Target, the resolvase/invertase-type recombinase catalytic domain-containing protein from Nocardia: MGLLPSALGFLRSDVSGLNQPRDELRILAAAKRTGYDLRKTIVFSEHTEDRVHRLRVAIARLDVDTVIVPSTEHFDDHMIPDELLEVATVITVSPGNTWARTPRLTR

Starting antibody Fv, with VH and VL each numbered sequentially: VH: QVQLQESGPGLVKPSQTLSLTCTVSGGSSSSDDYPWSWIRQPPGKGLEWIGVIFPGLGAYYSPSLKSRVSISWDTSKNQFSLKLSSVTPADTAVYYCAREDNLGSSDVLLYWGQGTMVTVSS VL: QSALTQPPSVSGTPGQSVTISCAGANNDAGLISEVSWYQQLPGTAPKLMIYKVNKRPSGIPDRFSGSKSGNTASLTISGLQAEDEADYYCASNDRSVNTVFGTGTKLTVL

Co-folded model of the target and the binder:
């Protein structure tokens, strides 16, 4: 059972627009390059409520270590939420950057 | 900065396979992070997209050329190639390679090679 | 047969404004929603001038601007200069991971 660590893709359809198929491919390619098993890509819109909470739930349900996104533009204010980083590493594809998971002490 | 250069034979006989290489230089180890495209332009005519490759994943092709085209990526040489089979004089064109960049969540052809003329003639 | 249609030619005089149109084919108005524009000077490779309808990459003068209305995107060049004489192409990505180029427009500066 020495499988690759798991990742979850994420994008907002209102940000990707016509580029959504390319963004999904870029996420998959990034997972392969960095040694992750991409479980699925979650697609939300600007109208999806509680997006960060829903991501945290998906992370827990799928037991993933990492979230891969096309860019920080897919988050509100173009910033990765701290509460997401509590539970997962976040990788952007363009530009290629990594924000390491920063778990909080026992709560 | 990243630079792209096309290379290959300038003359190809009908029914043969056209083979071009795009050499990427000035880039970083992150060349695998970008899609790479081939575009052609027959003399005096418009631009025609041929296809794109996502390193480590695969290539996507124009429907009009899909049956005759393949694009491949070589990470060790920082190069990608175009092969177009069964060529005719209609395949005579300037061939460009380009890198796709993501600007504002849109993939665009930001860096281009100079282009190389390929003539298909008996 | 291109899904993006442009006029074959436009002309203007130095200092004036010109507009180049790019129209989506029937039932494909979504294609122009994220259009980009490329300038091709004679004997050179295309250069990106506008992306995502109206955004300029670094180094592109603000006299180049883009807009859309209905099924038509437009490139406007104000303060026209002799060096703007070139071929211009609109382009867009479709949902099948293809790039579509417009038919091209020759701009002549008189």

All structures and binding effects were computed from predicted complexes, and none was measured.

Round 1 examined VH D33L/E100D/G104I, and the result was a large loss in predicted binding relative to the starting baseline. VH Asp33 and Glu100 had formed salt bridges with target Arg33 and Arg22, respectively, while VH Gly104 grazed target Glu73. The variant could not be placed reliably on the target. Removing one acid and shortening the other may have undone both bridges, though the bulky isoleucine could also have interfered.

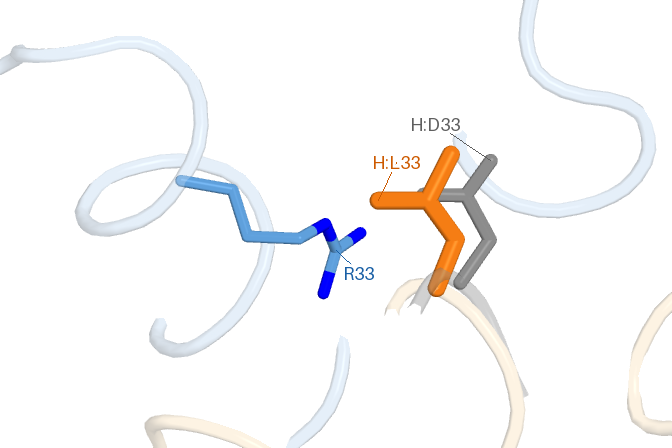
VH D33L near target Arg33, with the variant laid onto the earlier pose, the old side chain gray, the new one orange and the target residue blue. In every panel, a dashed line is a polar contact in that particular model; the description keeps to bonds found in a majority of the models.

In round 2, simulations had VH G104S/D107S binding more favorably, and it became the baseline. VH Asp107 had bridged to target Arg26 and contacted Asn19 and Arg22, whereas its replacement only brushed Arg22. VH Ser104 also made little contact. The binder shifted, however, and VH Ser105 gained packing with target Asn19 and a backbone hydrogen bond to Arg22. The benefit probably came from reseating CDR-H3.

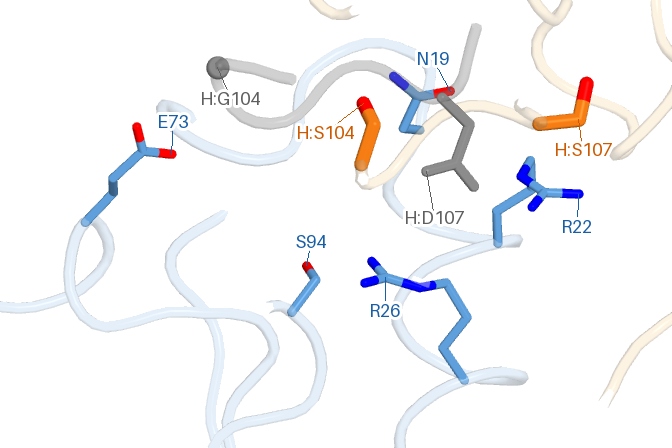
VH G104S/D107S with target Asn19, Arg22, Arg26, Glu73 and Ser94.

In round 3, VH S106D/S107D lost heavily to the baseline on predicted affinity. Both serines had touched the target only lightly. VH Asp106 found no lasting partner, and VH Asp107 regained the bridge to target Arg26 but lay near the like-charged Asp23. The pose moved, and VH Ser105 lost its hold on target Asn19, Arg22 and Asp23. Despite its arginines, this patch seemed to resist additional negative charge.

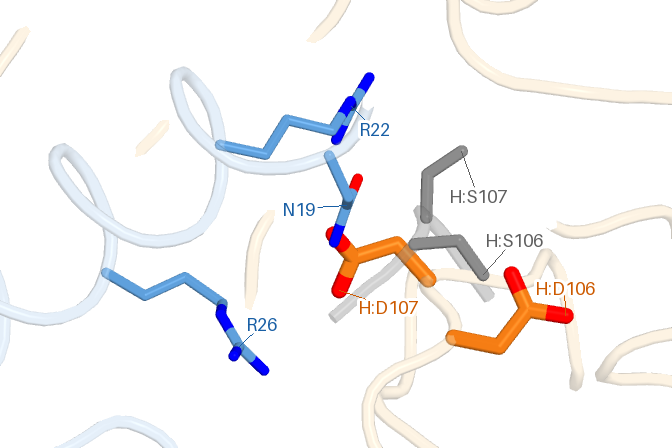
VH S106D/S107D with target Asn19, Arg22 and Arg26.

Following VH L103Y and VL R95I in round 4, the binder was expected to bind far less tightly than the baseline. VH Leu103 had skimmed target Ser94, and VL Arg95 had rested against target Leu18. No dependable complex emerged, so the contacts could not show whether the larger ring or the shorter, branched isoleucine was responsible.

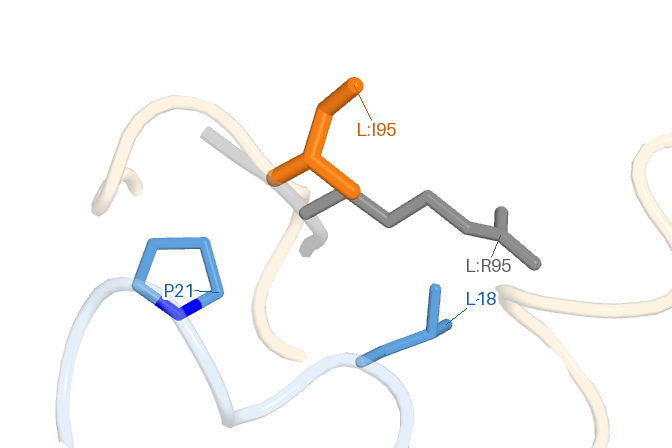
VL R95I with target Leu18 and Pro21.

Carrying VH F54D/Y60T and VL E34S in round 5, the binder was predicted to bind far worse than the baseline. Both VH aromatic rings had lain against Leu25 on a target helix, while VL Glu34 only grazed target Asn19. The variant's placement was uncertain. Small polar side chains would cover a leucine poorly, which made the lost rings a plausible cause.

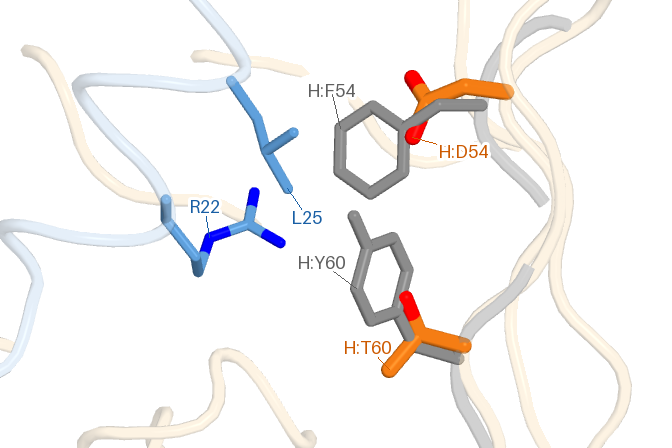
VH F54D/Y60T with target Arg22 and Leu25, the variant laid onto the earlier pose.

Round 6 examined VH D33Q/S105Y with VL R95L, and computed binding fell far below the baseline. VH Ser105 had sat among target Asn19, Arg22, Asp23 and Arg26, hydrogen bonding through both backbone and side chain. VH Asp33 had contacted target Arg33, and VL Arg95 target Leu18. Tyrosine may have been too large for the serine's polar niche, but no trustworthy structure was available to confirm it.

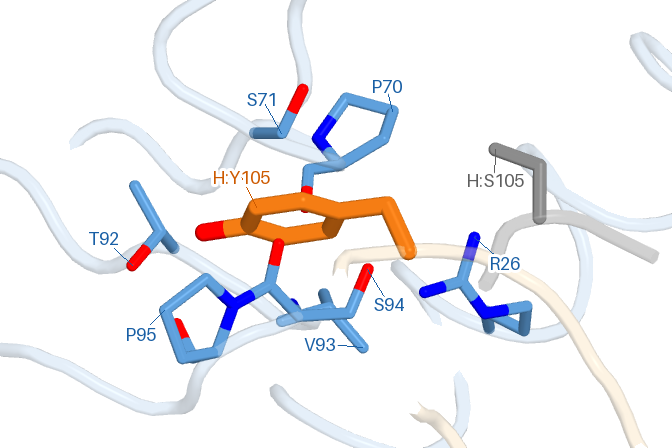
VH S105Y with target Arg26, Pro70, Ser71 and Thr92 to Pro95, the variant laid onto the earlier pose.

In round 7, simulations had VH D32F/P35L with VL V97L binding more favorably, and all three substitutions joined the baseline. Neither VH position had held a steady contact. Now VH Phe32 packed against target Arg33, a pairing that suits an aromatic ring, and VH Leu35 just reached target Arg22. VL Leu97 kept valine's contacts with target Pro21, Arg22 and Leu25, perhaps filling the space better. The individual contributions were not separated.

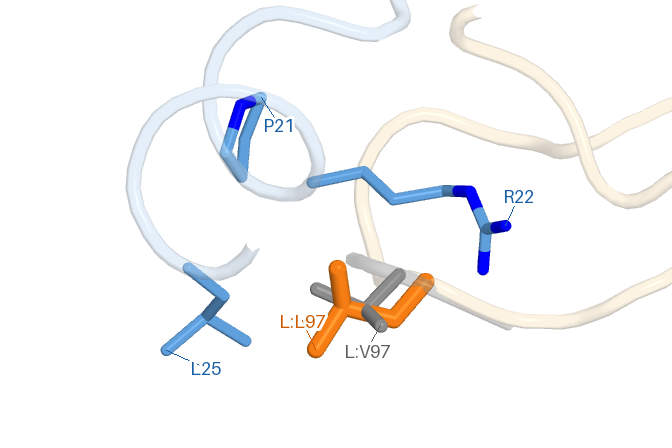
VL V97L with target Pro21, Arg22 and Leu25.

In round 8, VH S107D with VL S33G lost to the baseline on predicted affinity. Where serine had made only a glancing contact, VH Asp107 hydrogen bonded to target Asn19 and bridged to Arg22 and Arg26. VL position 33 had no stable partner either way. As the binder moved, VH Asp33 lost target Arg33 and VH Ser105 stopped packing against target Asn19. The new bridges apparently did not repay the costs elsewhere.

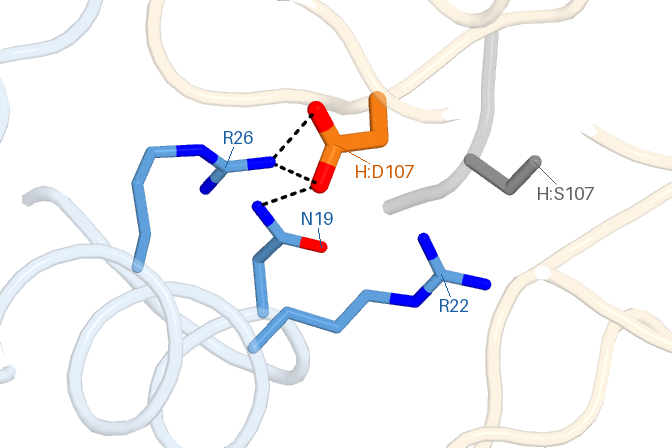
VH S107D with target Asn19, Arg22 and Arg26, the old binder laid onto the new pose.

Following VH F54A/G58P and VL G30E in round 9, the binder was expected to bind less tightly than the baseline. VH Ala54 gave up the ring's packing against target Leu25 and merely brushed Ala29, while VH Pro58, like the glycine, had no lasting contact. VL Glu30 settled against target Leu18, but VL Leu31 left it. Reduced cover of target Leu25 was a likely cost, although proline may also have strained CDR-H2.

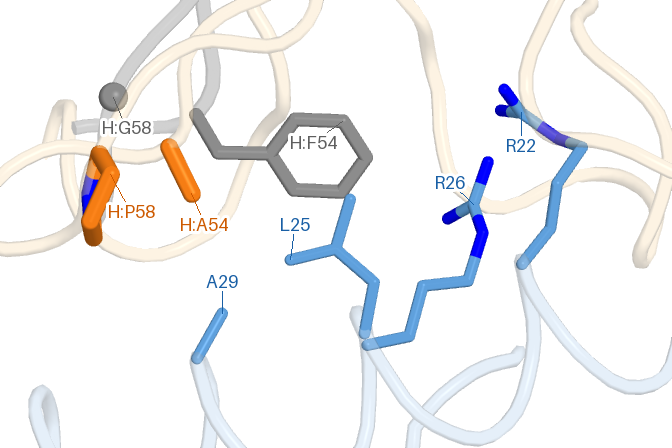
VH F54A/G58P with target Arg22, Leu25, Arg26 and Ala29.

Carrying VH G56D/L103P and VL E34Y in round 10, the binder was predicted to bind better and became the baseline. VL Glu34 had sat near the like-charged target Glu73. The tyrosine instead lay along target Val15, Ser16 and Gly17 and hydrogen bonded to the backbone of Asp14, Val15 and Gly17. VH Asp56 bridged to target Arg33, where glycine had only grazed Lys32, and VH Pro103 remained peripheral.

In the shifted pose, VH Asp33 left target Arg33 for hydrogen bonds with Ser94 and Gly96. Relieved repulsion, new packing and the new bridge could each have contributed.

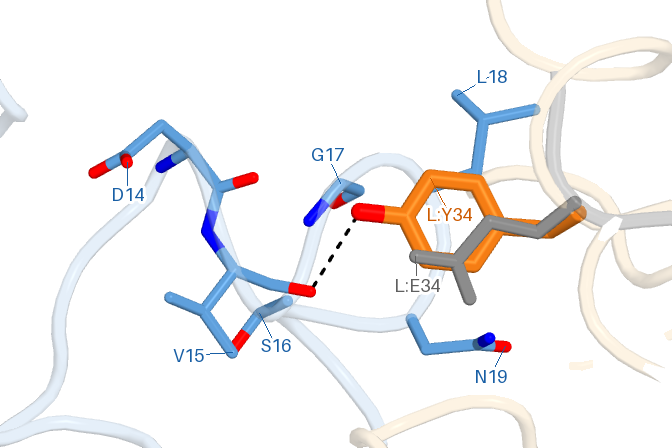
VL E34Y with target Asp14 to Asn19, the old binder laid onto the new pose.

Round 11 examined VH F54Y with VL L97F, and the result was a loss in predicted binding relative to the baseline. VH Tyr54 still met target Leu25 and Arg26, and VL Phe97 still met target Pro21, Arg22 and Leu25. Nearby, however, VL Thr99 lost its hydrogen bond to target Arg22, and VH Leu57 came off target Leu28. The larger side chains may have nudged their neighbors without finding new partners themselves.

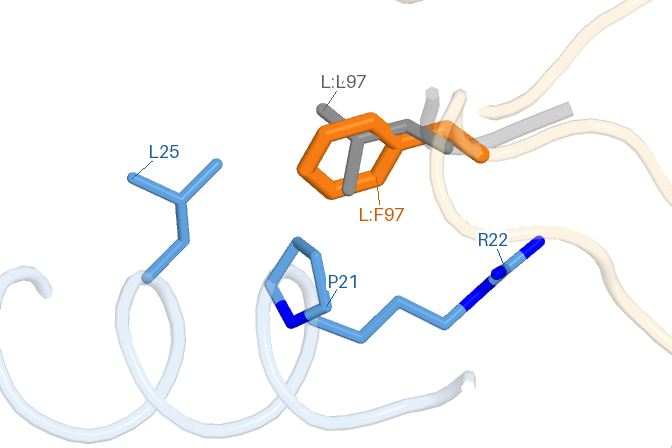
VL L97F with target Pro21, Arg22 and Leu25.

In round 12, simulations had VL R95W/L97E binding far less favorably than the baseline. VL Trp95 kept arginine's contact with target Leu18. VL Glu97 kept the backbone hydrogen bond to target Arg22 but packed only against Pro21 and Leu25. Holding a charge against those nonpolar residues was probably costly, though the modest contact changes did not fully explain so large a loss.

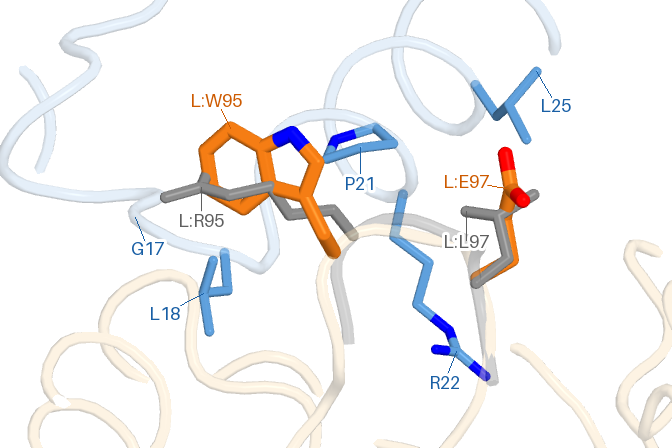
VL R95W/L97E with target Gly17, Leu18, Pro21, Arg22 and Leu25.

In round 13, VH D33G/S104T/S106T lost to the baseline by a wide margin on predicted affinity. All the replaced residues had made hydrogen bonds: VH Asp33 to target Ser94 and Gly96, VH Ser104 to target Glu73, and VH Ser106, through its backbone, to target Asn19. The variant found no convincing binding mode. Glycine removed the acid, and the branched threonines may have distorted CDR-H3.

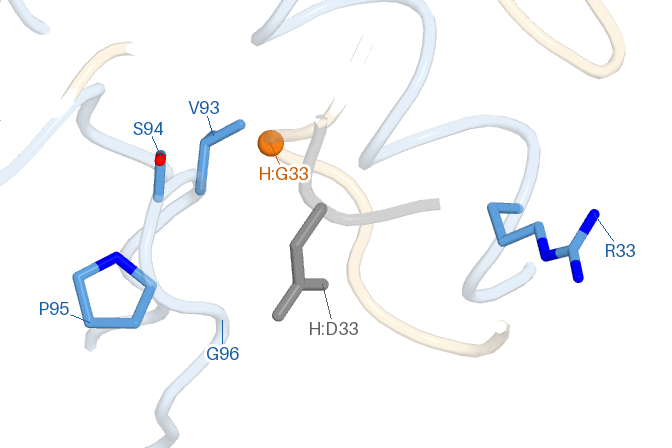
VH D33G with target Arg33 and Val93 to Gly96.

Following VH L57Y/S105F and VL T99Y in round 14, the binder was expected to bind far less tightly than the baseline. VH Phe105 packed against target Val15 and Glu73 but lacked serine's hydrogen bonds to Asp23 and His74. VL Tyr99 lost threonine's hydrogen bond to target Arg22. VH Tyr57 traded target Leu25 for Lys32, and neighboring VH Asp56 lost its bridge to target Arg33. Aromatic bulk seemed a poor replacement for these polar contacts.

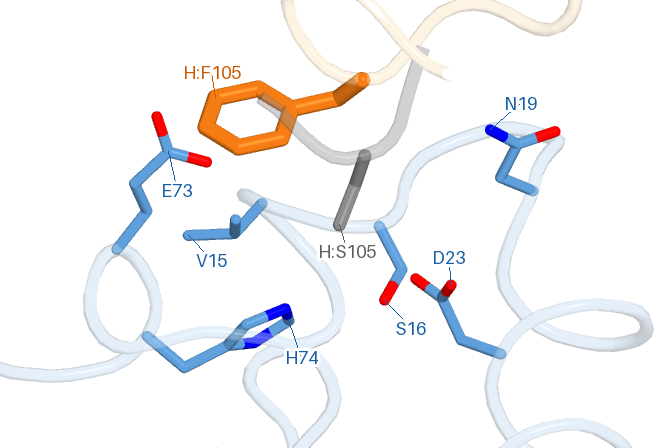
VH S105F with target Val15, Ser16, Asn19, Asp23, Glu73 and His74.

Carrying VH F32W and VL N93D in round 15, the binder was predicted to bind far worse than the baseline. VH Phe32 had leaned on target Arg33, and VL Asn93 had hydrogen bonded to target Asn19 and Arg22. The modelled complex was too uncertain to interpret. Either the larger ring or the loss of the amide's hydrogen bond donor could have mattered.

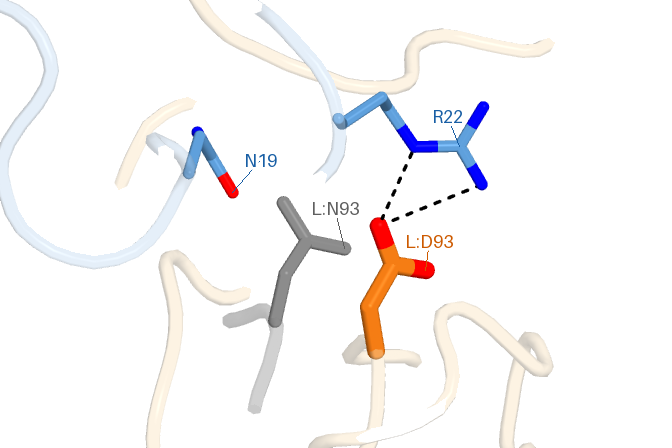
VL N93D with target Asn19 and Arg22.

The best design was the round 10 baseline, which carried VH D32F/P35L/G56D/L103P/G104S/D107S and VL E34Y/V97L from rounds 2, 7 and 10. It was predicted to bind far better than the start, with a confidently modelled interface.

Its sequence: VH: QVQLQESGPGLVKPSQTLSLTCTVSGGSSSSFDYLWSWIRQPPGKGLEWIGVIFPDLGAYYSPSLKSRVSISWDTSKNQFSLKLSSVTPADTAVYYCAREDNPSSSSVLLYWGQGTMVTVSS VL: QSALTQPPSVSGTPGQSVTISCAGANNDAGLISYVSWYQQLPGTAPKLMIYKVNKRPSGIPDRFSGSKSGNTASLTISGLQAEDEADYYCASNDRSLNTVFGTGTKLTVL

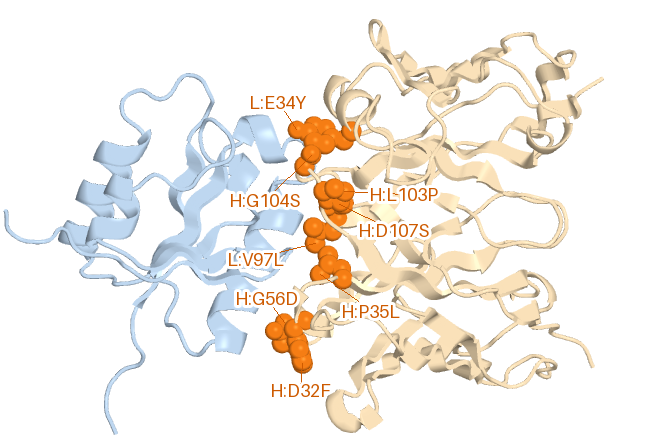
The whole final complex, with the target pale blue, the binder pale orange and the side chains that differ from the start as orange spheres.

The predictions favored nonpolar cover around target Leu25, supplied by VH Phe54, Leu57 and Tyr60 and VL Leu97, with selected acids facing the nearby arginines. VH Glu100 bridged to target Arg22 and Arg26, and VH Asp56 shared target Arg33 with the ring of VH Phe32. VH Asp33 held the target loop at Ser94 and Gly96.

Around target Asn19, Arg22, Asp23, Arg26 and Glu73, they favored small, neutral hydrogen bonding residues: VH Asn102, the serines at VH 104 to 107, and VL Asn93 and Thr99. VL Tyr34 suited the target backbone from Asp14 to Gly17, while VL Asp28, Leu31 and Arg95 covered target Leu18.

They disfavored variants with acids at VH 106, VH 107 or VL 97, rings at VH 105 or VL 99, branched side chains at VH 104, or replacements for VH Asp33, VH Phe54 or VL Arg95. Because every round combined substitutions, each preference remained an inference. Overall, the predictions favored keeping target Leu25 covered and the VH 104 to 107 stretch small, polar and uncharged, even where an acid could add a salt bridge.